Scientist: The binder covers a patch of helices, loops and strands on an M67 family metallopeptidase from an Alphaproteobacteria bacterium, where exposed hydrophobic side chains lie among charged ones.

The target is: MKPATVTLFASDRSQLSRFALATAPAECCGLLVGHQTEDTIEITAVHATENLSTDKLKGFEIDFRVRLQLEEQLATGPDRIVGLYHSHPNGNPRPSDRDLEEAAEQDFVWLILAVDGIGAVDLSAWWMSRSVNNTKSFSALPITIKR

The starting binder is: MRDFRFDLRTAKGDPARVELRAEPVGYKARATFRAGGEERAILLAIPETDLTRDEAEERARELVAIFDRR

Modelled complex:
Amino acid sequence: MKPATVTLFASDRSQLSRFALATAPAECCGLLVGHQTEDTIEITAVHATENLSTDKLKGFEIDFRVRLQLEEQLATGPDRIVGLYHSHPNGNPRPSDRDLEEAAEQDFVWLILAVDGIGAVDLSAWWMSRSVNNTKSFSALPITIKR
Amino acid sequence: MRDFRFDLRTAKGDPARVELRAEPVGYKARATFRAGGEERAILLAIPETDLTRDEAEERARELVAIFDRR
């Protein structure tokens, strides 16, 4: 079920901006850890991963070893992997056609970090879901920055 | 390098399929799981080349185990 909003700590927002700037013009990527309380997904940690794509300027791929290690670390606690993030060094704040083609996990938060040409980073949040016709889509999520 | 496909079962016995598609530097691994008419999928990169069939099956079982956590 699509949440009404997603929350992110201000410190994590700042960290994600630094990751996106450090890797430009290549995309950075990683996993989002948190839980859902009613209609809010609360992101409690961001977990950076190396971008394994052979085309890092236009895409990202998540290392399965990092995914498995994180699943093991989270197995006994209240948090789970709730989504992923990646950067758009071209400045586009929306999911690309390639993002949609390669999206697999439904009911997943995507954070996109769009880097402009002067070093500002815009954050947007998206919900990846599948329609009754098996059509994948991204819909925008309101995002709340927590202190 | 070759592609792999495995038809496996989760710990609860539900059918799961894993496809490893060979790429120049590893595999693009897609795991799908069906239970009660609902399907879930995971797509991840395996940065290991030239897996034997036994090694590929081990990786496939590790991906399927992700479904058992939820």

Colleague: Its fourth strand forms backbone hydrogen bonds with target Ile62 and Phe64, while its helix covers target Phe64 and Leu68. All structures and binding effects here come from evaluating computed models, not from measurement.

Scientist: What does p.Glu23Ala/p.Ile66Gln do?

Colleague: It is expected to hurt. Binder loop residue 23 sheds a like-charge pairing with target Glu61, but helix residue 66 loses its packing against target Arg67, Leu68 and Glu71. The binder shifts, with Gln66 just grazing target Ala4. Polar glutamine may suit the original patch poorly.

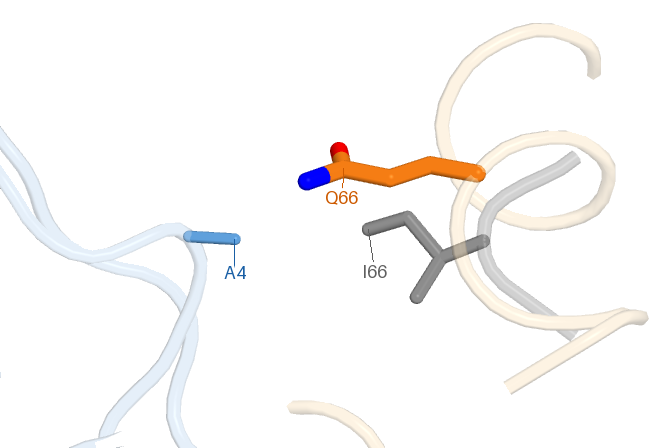
The p.Ile66Gln change near target Ala4, with the old binder overlaid on the new pose, the old side chain gray, the new one orange and target residues blue. Dashes in these pictures mark polar contacts in a single prediction; the text goes by what most predictions agree on, which may be fewer bonds.

Scientist: And p.Leu44Met, in the fourth strand?

Colleague: This is predicted to be very harmful. Methionine meets the same target residues, Ile62, Phe64 and Arg67, so contacts alone don't explain it. Branched, less flexible leucine may simply fit better.

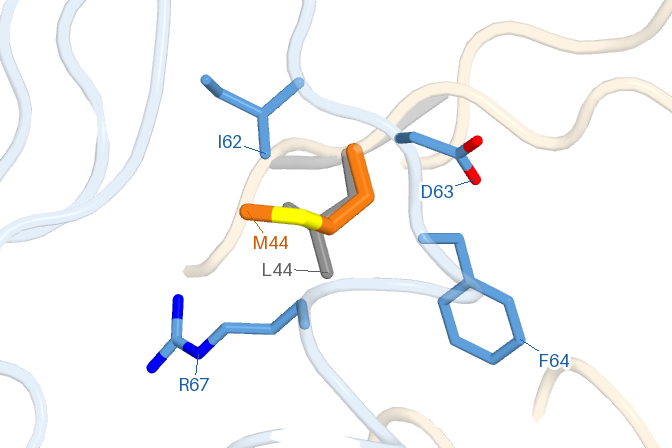
The p.Leu44Met change beside target Ile62, Phe64 and Arg67.

Scientist: What about p.Glu23Gln/p.Ile46Met/p.Glu62Tyr?

Colleague: That mutant is far less likely to bind, by the model, and has no reliable placement. In the starting binder, strand residue Ile46 rests on target Phe64 and helix residue Glu62 on target Leu68. Longer or bulkier replacements may crowd this surface, outweighing any relief from neutralizing position 23.

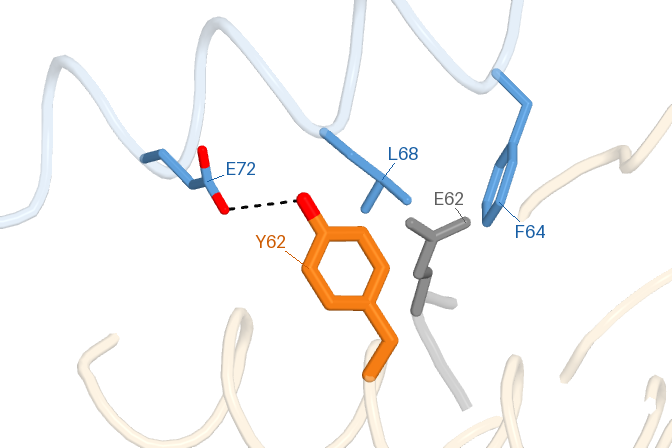
The p.Glu62Tyr change near target Phe64, Leu68 and Glu72.

Scientist: How does p.Ala41Leu/p.Ala45Gly/p.Arg70Leu fare?

Colleague: It is expected to hurt badly, leaving the docking uncertain. The binder's strand normally puts Ala41 against target Ala104, while Ala45 touches target Leu52 and makes the backbone hydrogen bonds. Leucine could crowd the first site and glycine loosen the second. The binder's terminal Arg70 has no consistent contact to lose.

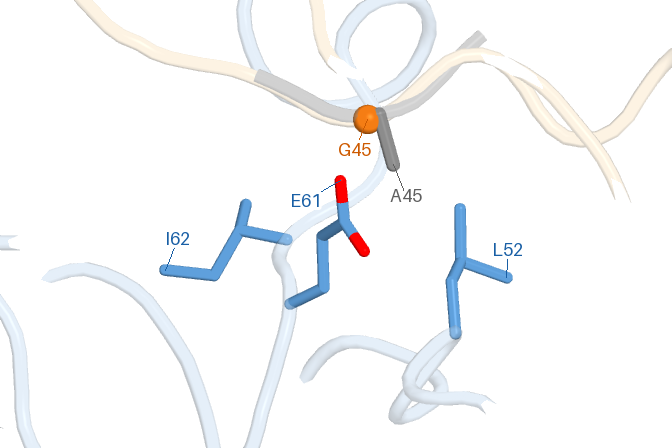
The p.Ala45Gly change beside target Leu52, Glu61 and Ile62.

Scientist: And p.Glu39Gln/p.Ile46Phe/p.Arg70Thr?

Colleague: Together they are predicted to be very harmful, and no dependable pose emerges. The binder's original strand residue Glu39 hydrogen-bonds to target Gln106 through backbone, which glutamine could preserve. I suspect instead that a ring at 46 is too bulky against target Phe64.

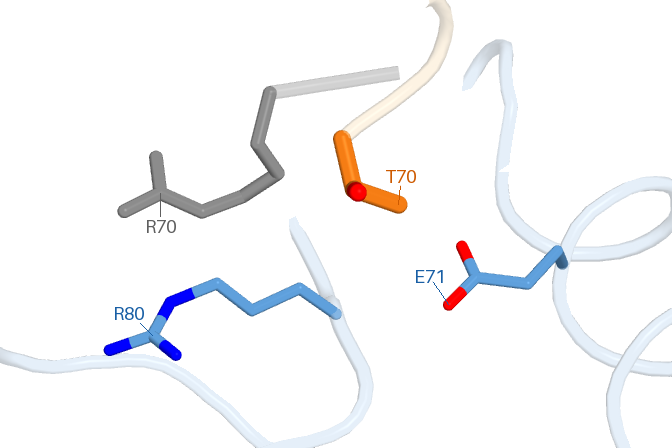
The p.Arg70Thr change near target Glu71 and Arg80, with the mutant overlaid on the earlier pose.

Scientist: What happens with p.Ala41Phe/p.Leu63Arg?

Colleague: The binder becomes much less likely to bind, by the model, and finds no convincing position. A ring replaces the small side chain facing target Ala104, and a charge replaces the helix leucine against target Phe64. Either could be responsible.

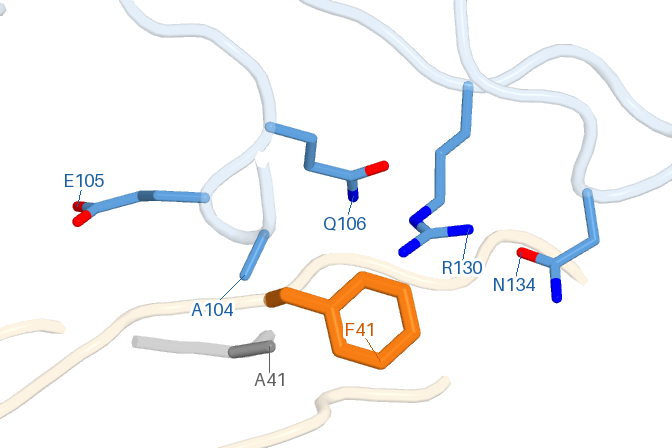
The p.Ala41Phe change near target Ala104, Glu105 and Gln106.

Scientist: What about p.Val25Asn?

Colleague: It is expected to help, and this mutant becomes the best design so far. Either side chain in this binder loop only brushes target Thr54, so the contacts offer no explanation. Polar asparagine may suit an exposed turn better.

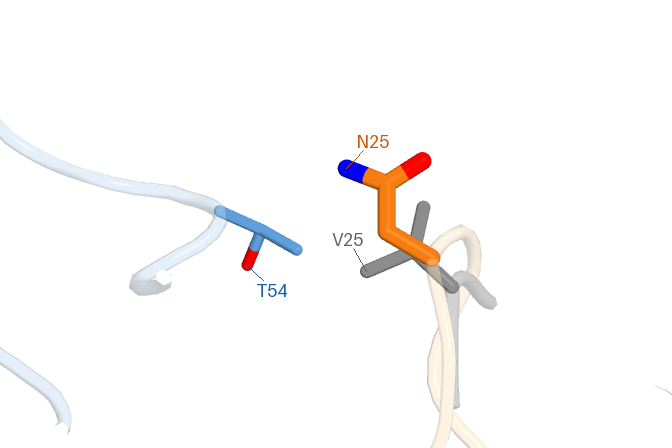
The p.Val25Asn change near target Thr54.

Scientist: On that background, what does p.Lys28Arg/p.Leu44Ile/p.Pro47Asp do?

Colleague: Expect it to hurt severely, with no trustworthy pose. Beforehand, Lys28 in the binder's third strand forms salt bridges with target Glu61 and Glu102, and loop residue Pro47 nestles against target Leu52, Asp63, Phe64 and Arg65. Arginine keeps the charge, but aspartate could repel target Asp63, and isoleucine reshapes the contact at 44.

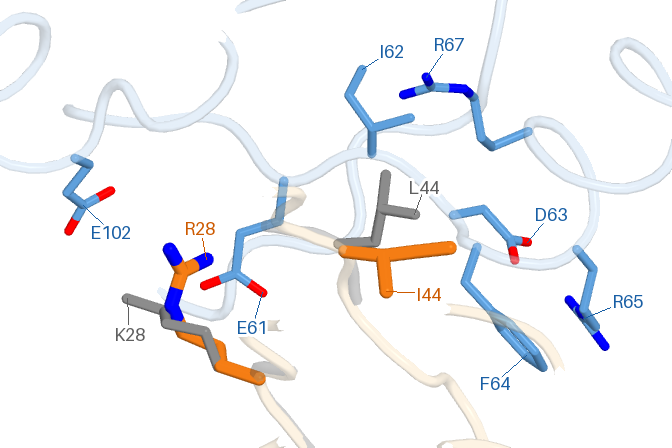
The p.Lys28Arg/p.Leu44Ile changes near target Glu61, Phe64 and Glu102, with the mutant overlaid on the earlier pose.

Scientist: And p.Arg40His/p.Leu44Met/p.Pro47Asp?

Colleague: This combination is predicted to be harmful. The binder leaves the target's Phe64 patch: Met44 now meets target Ala140 and Pro142, while Asp47 forms a salt bridge with target Arg94 and touches Trp126. Binder strand position 40 has no lasting contact either way. A new salt bridge need not mean a better interface.

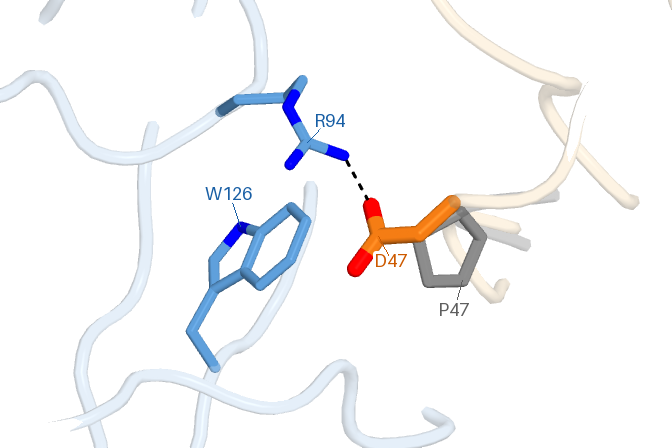
The p.Pro47Asp change beside target Arg94 and Trp126, with the old binder overlaid on the new pose.

Scientist: How about p.Ile46Thr/p.Ile66Val?

Colleague: By the model, this mutant is far less likely to bind, and its placement is unresolved. Both changes trim hydrophobic surface, from the binder's strand facing target Phe64 and its helix facing target Arg67, Leu68 and Glu71. Threonine also adds a hydroxyl that may be awkward to bury.

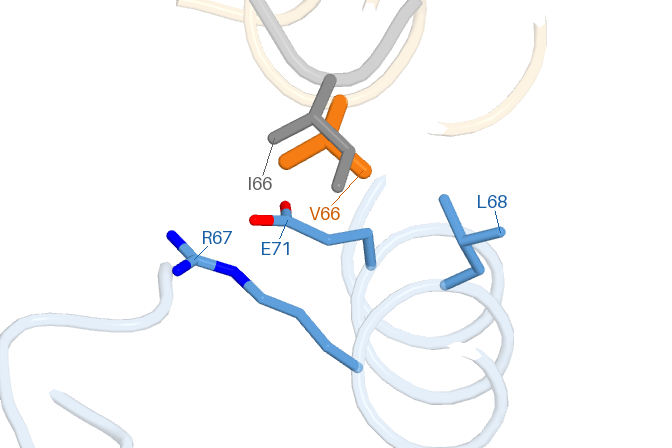
The p.Ile66Val change beside target Arg67, Leu68 and Glu71.

Scientist: What does p.Ala45Ile do?

Colleague: It is expected to hurt. Isoleucine keeps the backbone hydrogen bonds and the contacts with target Leu52 and Glu61, and also reaches target Ile62. Elsewhere, binder Asn25 replaces Pro24 against target Thr54, and binder Arg40 pairs with target Asp107. Those gains don't explain the result, but the bulk may strain the strand pairing.

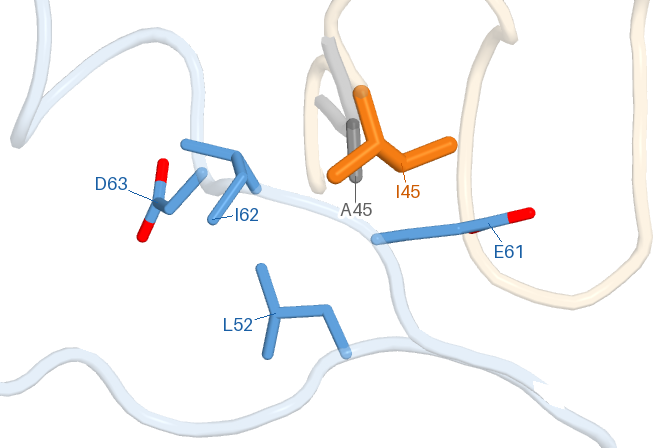
The p.Ala45Ile change beside target Leu52, Glu61 and Ile62.

Scientist: And p.Glu62Leu/p.Ala65Ser, in the helix?

Colleague: The pair is predicted to be helpful and joins Asn25 in the best design so far. Binder Leu62 keeps glutamate's contact with target Leu68, plausibly a better match for that greasy side chain. Binder Ser65 just reaches the same leucine, where alanine has no steady contact. Neither change can take sole credit.

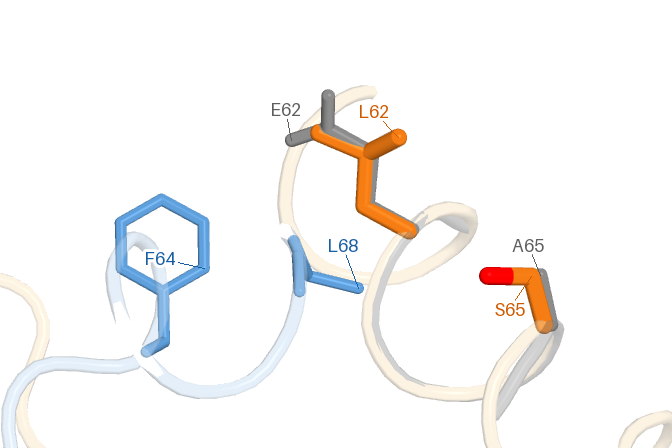
The p.Glu62Leu/p.Ala65Ser changes near target Phe64 and Leu68.

Scientist: What about p.Glu23Arg/p.Phe33Arg/p.Ile46Val?

Colleague: This mutant is more likely to bind, by the model, so all three changes carry forward. Binder Arg23 turns the repulsion from target Glu61 into a salt bridge, hydrogen-bonds to the backbone of target Leu52 and rests against Thr54. Binder Val46 stays on target Phe64, now joined by Leu62, while position 33 in the third strand remains uninvolved. At target Gln106, packing by binder Arg40 replaces the hydrogen bond from Glu39. Charge reversal is a plausible cause, though it isn't tested alone.

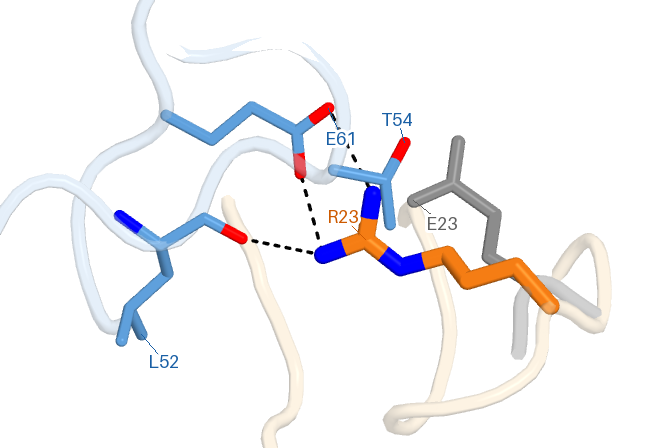
The p.Glu23Arg change beside target Leu52, Thr54 and Glu61.

Scientist: What follows from p.Leu44Phe/p.Val46Ala/p.Arg69Ala?

Colleague: It is predicted to do great harm, and the pose becomes unreliable. Enlarging binder residue 44 and shrinking 46 probably spoils the fit around target Phe64. In the best design so far, helix residue Arg69 only skims target Glu71, Glu72 and Ala75, so its loss may matter less.

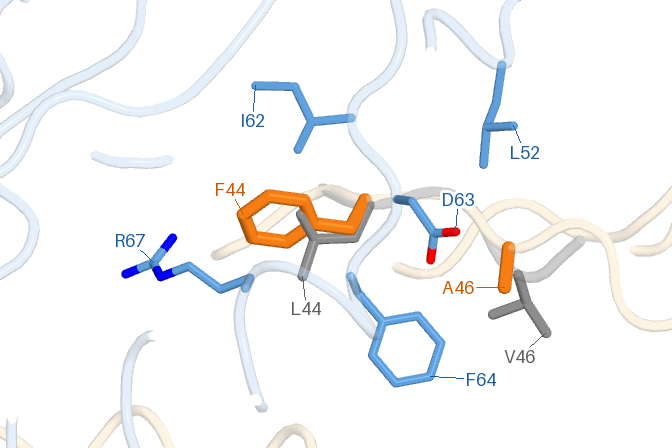
The p.Leu44Phe/p.Val46Ala changes near target Ile62, Phe64 and Arg67.

Scientist: And p.Ala41Thr/p.Leu63Phe?

Colleague: These are expected to hurt greatly. The binder sits differently, with Thr41 no longer touching target Ala104 and Phe63 meeting target Leu68 instead of Phe64. Both sites may lack room for larger side chains.

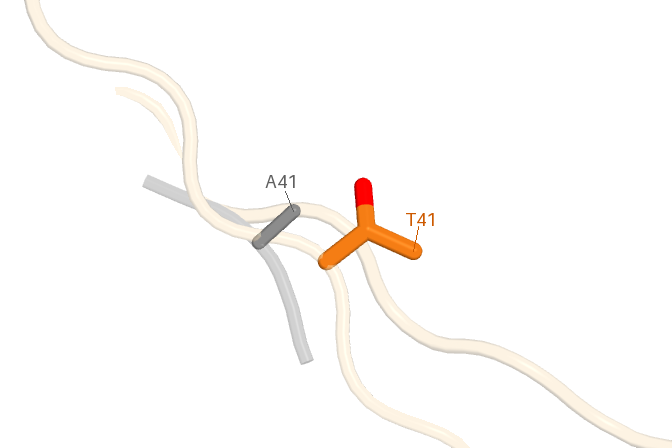
The p.Ala41Thr change, with the old binder overlaid on the new pose and no target residue near enough to draw.

Scientist: How does p.Leu44Glu/p.Leu62Lys/p.Leu63Ala fare?

Colleague: It is much less likely to bind, by the model, with no settled docking. All three binder leucines normally touch target Phe64. Charging two and shortening the other probably dismantles that hydrophobic cluster.

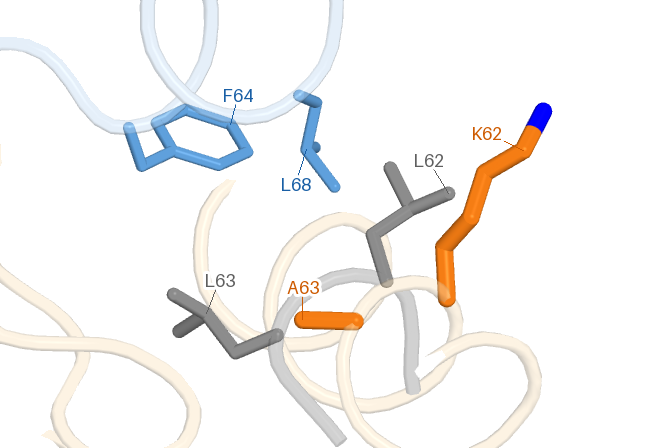
The p.Leu62Lys/p.Leu63Ala changes near target Phe64 and Leu68, with the mutant overlaid on the earlier pose.

Scientist: Which design is best overall?

Colleague: The one carrying p.Glu23Arg/p.Val25Asn/p.Phe33Arg/p.Ile46Val/p.Glu62Leu/p.Ala65Ser. It is far more likely to bind than the starting design, by the model, and its interface is confidently predicted. Here binder Asn25 also hydrogen-bonds to the backbone of target Leu52, and binder Arg40 forms a salt bridge with target Asp107.

Its sequence is: MRDFRFDLRTAKGDPARVELRARPNGYKARATRRAGGEERAILLAVPETDLTRDEAEERARLLVSIFDRR

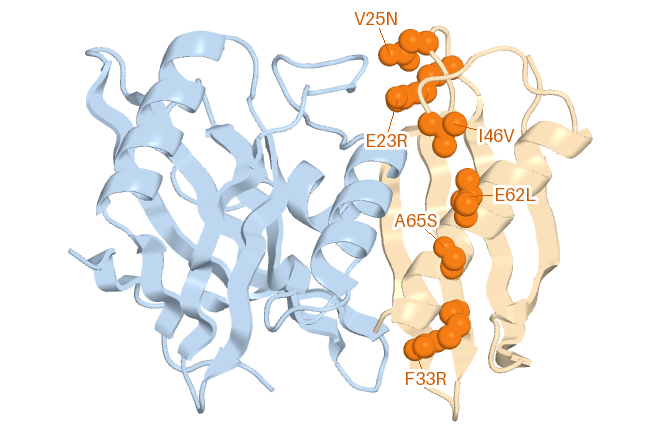
The final complex, with the target pale blue, the binder pale orange and side chains that differ from the start as orange spheres.

Scientist: So what does this target want from a binder?

Colleague: The predictions favor a snug aliphatic cluster around target Phe64 and Leu68, built from binder Leu44, Val46, Pro47, Leu62, Leu63 and Ile66. They favor small alanines at binder positions 41 and 45, the latter carrying the backbone hydrogen bonds. At the rim, they favor polar Asn25 and positive Arg23 and Lys28, with the charges facing target Glu61 and, for Lys28, Glu102.

The clearest things to avoid are methionine at binder position 44 and isoleucine at 45, each predicted to be harmful alone. Rings or charges introduced into the cluster, and larger residues at 41, also look unfavorable, though that evidence comes only from combined changes.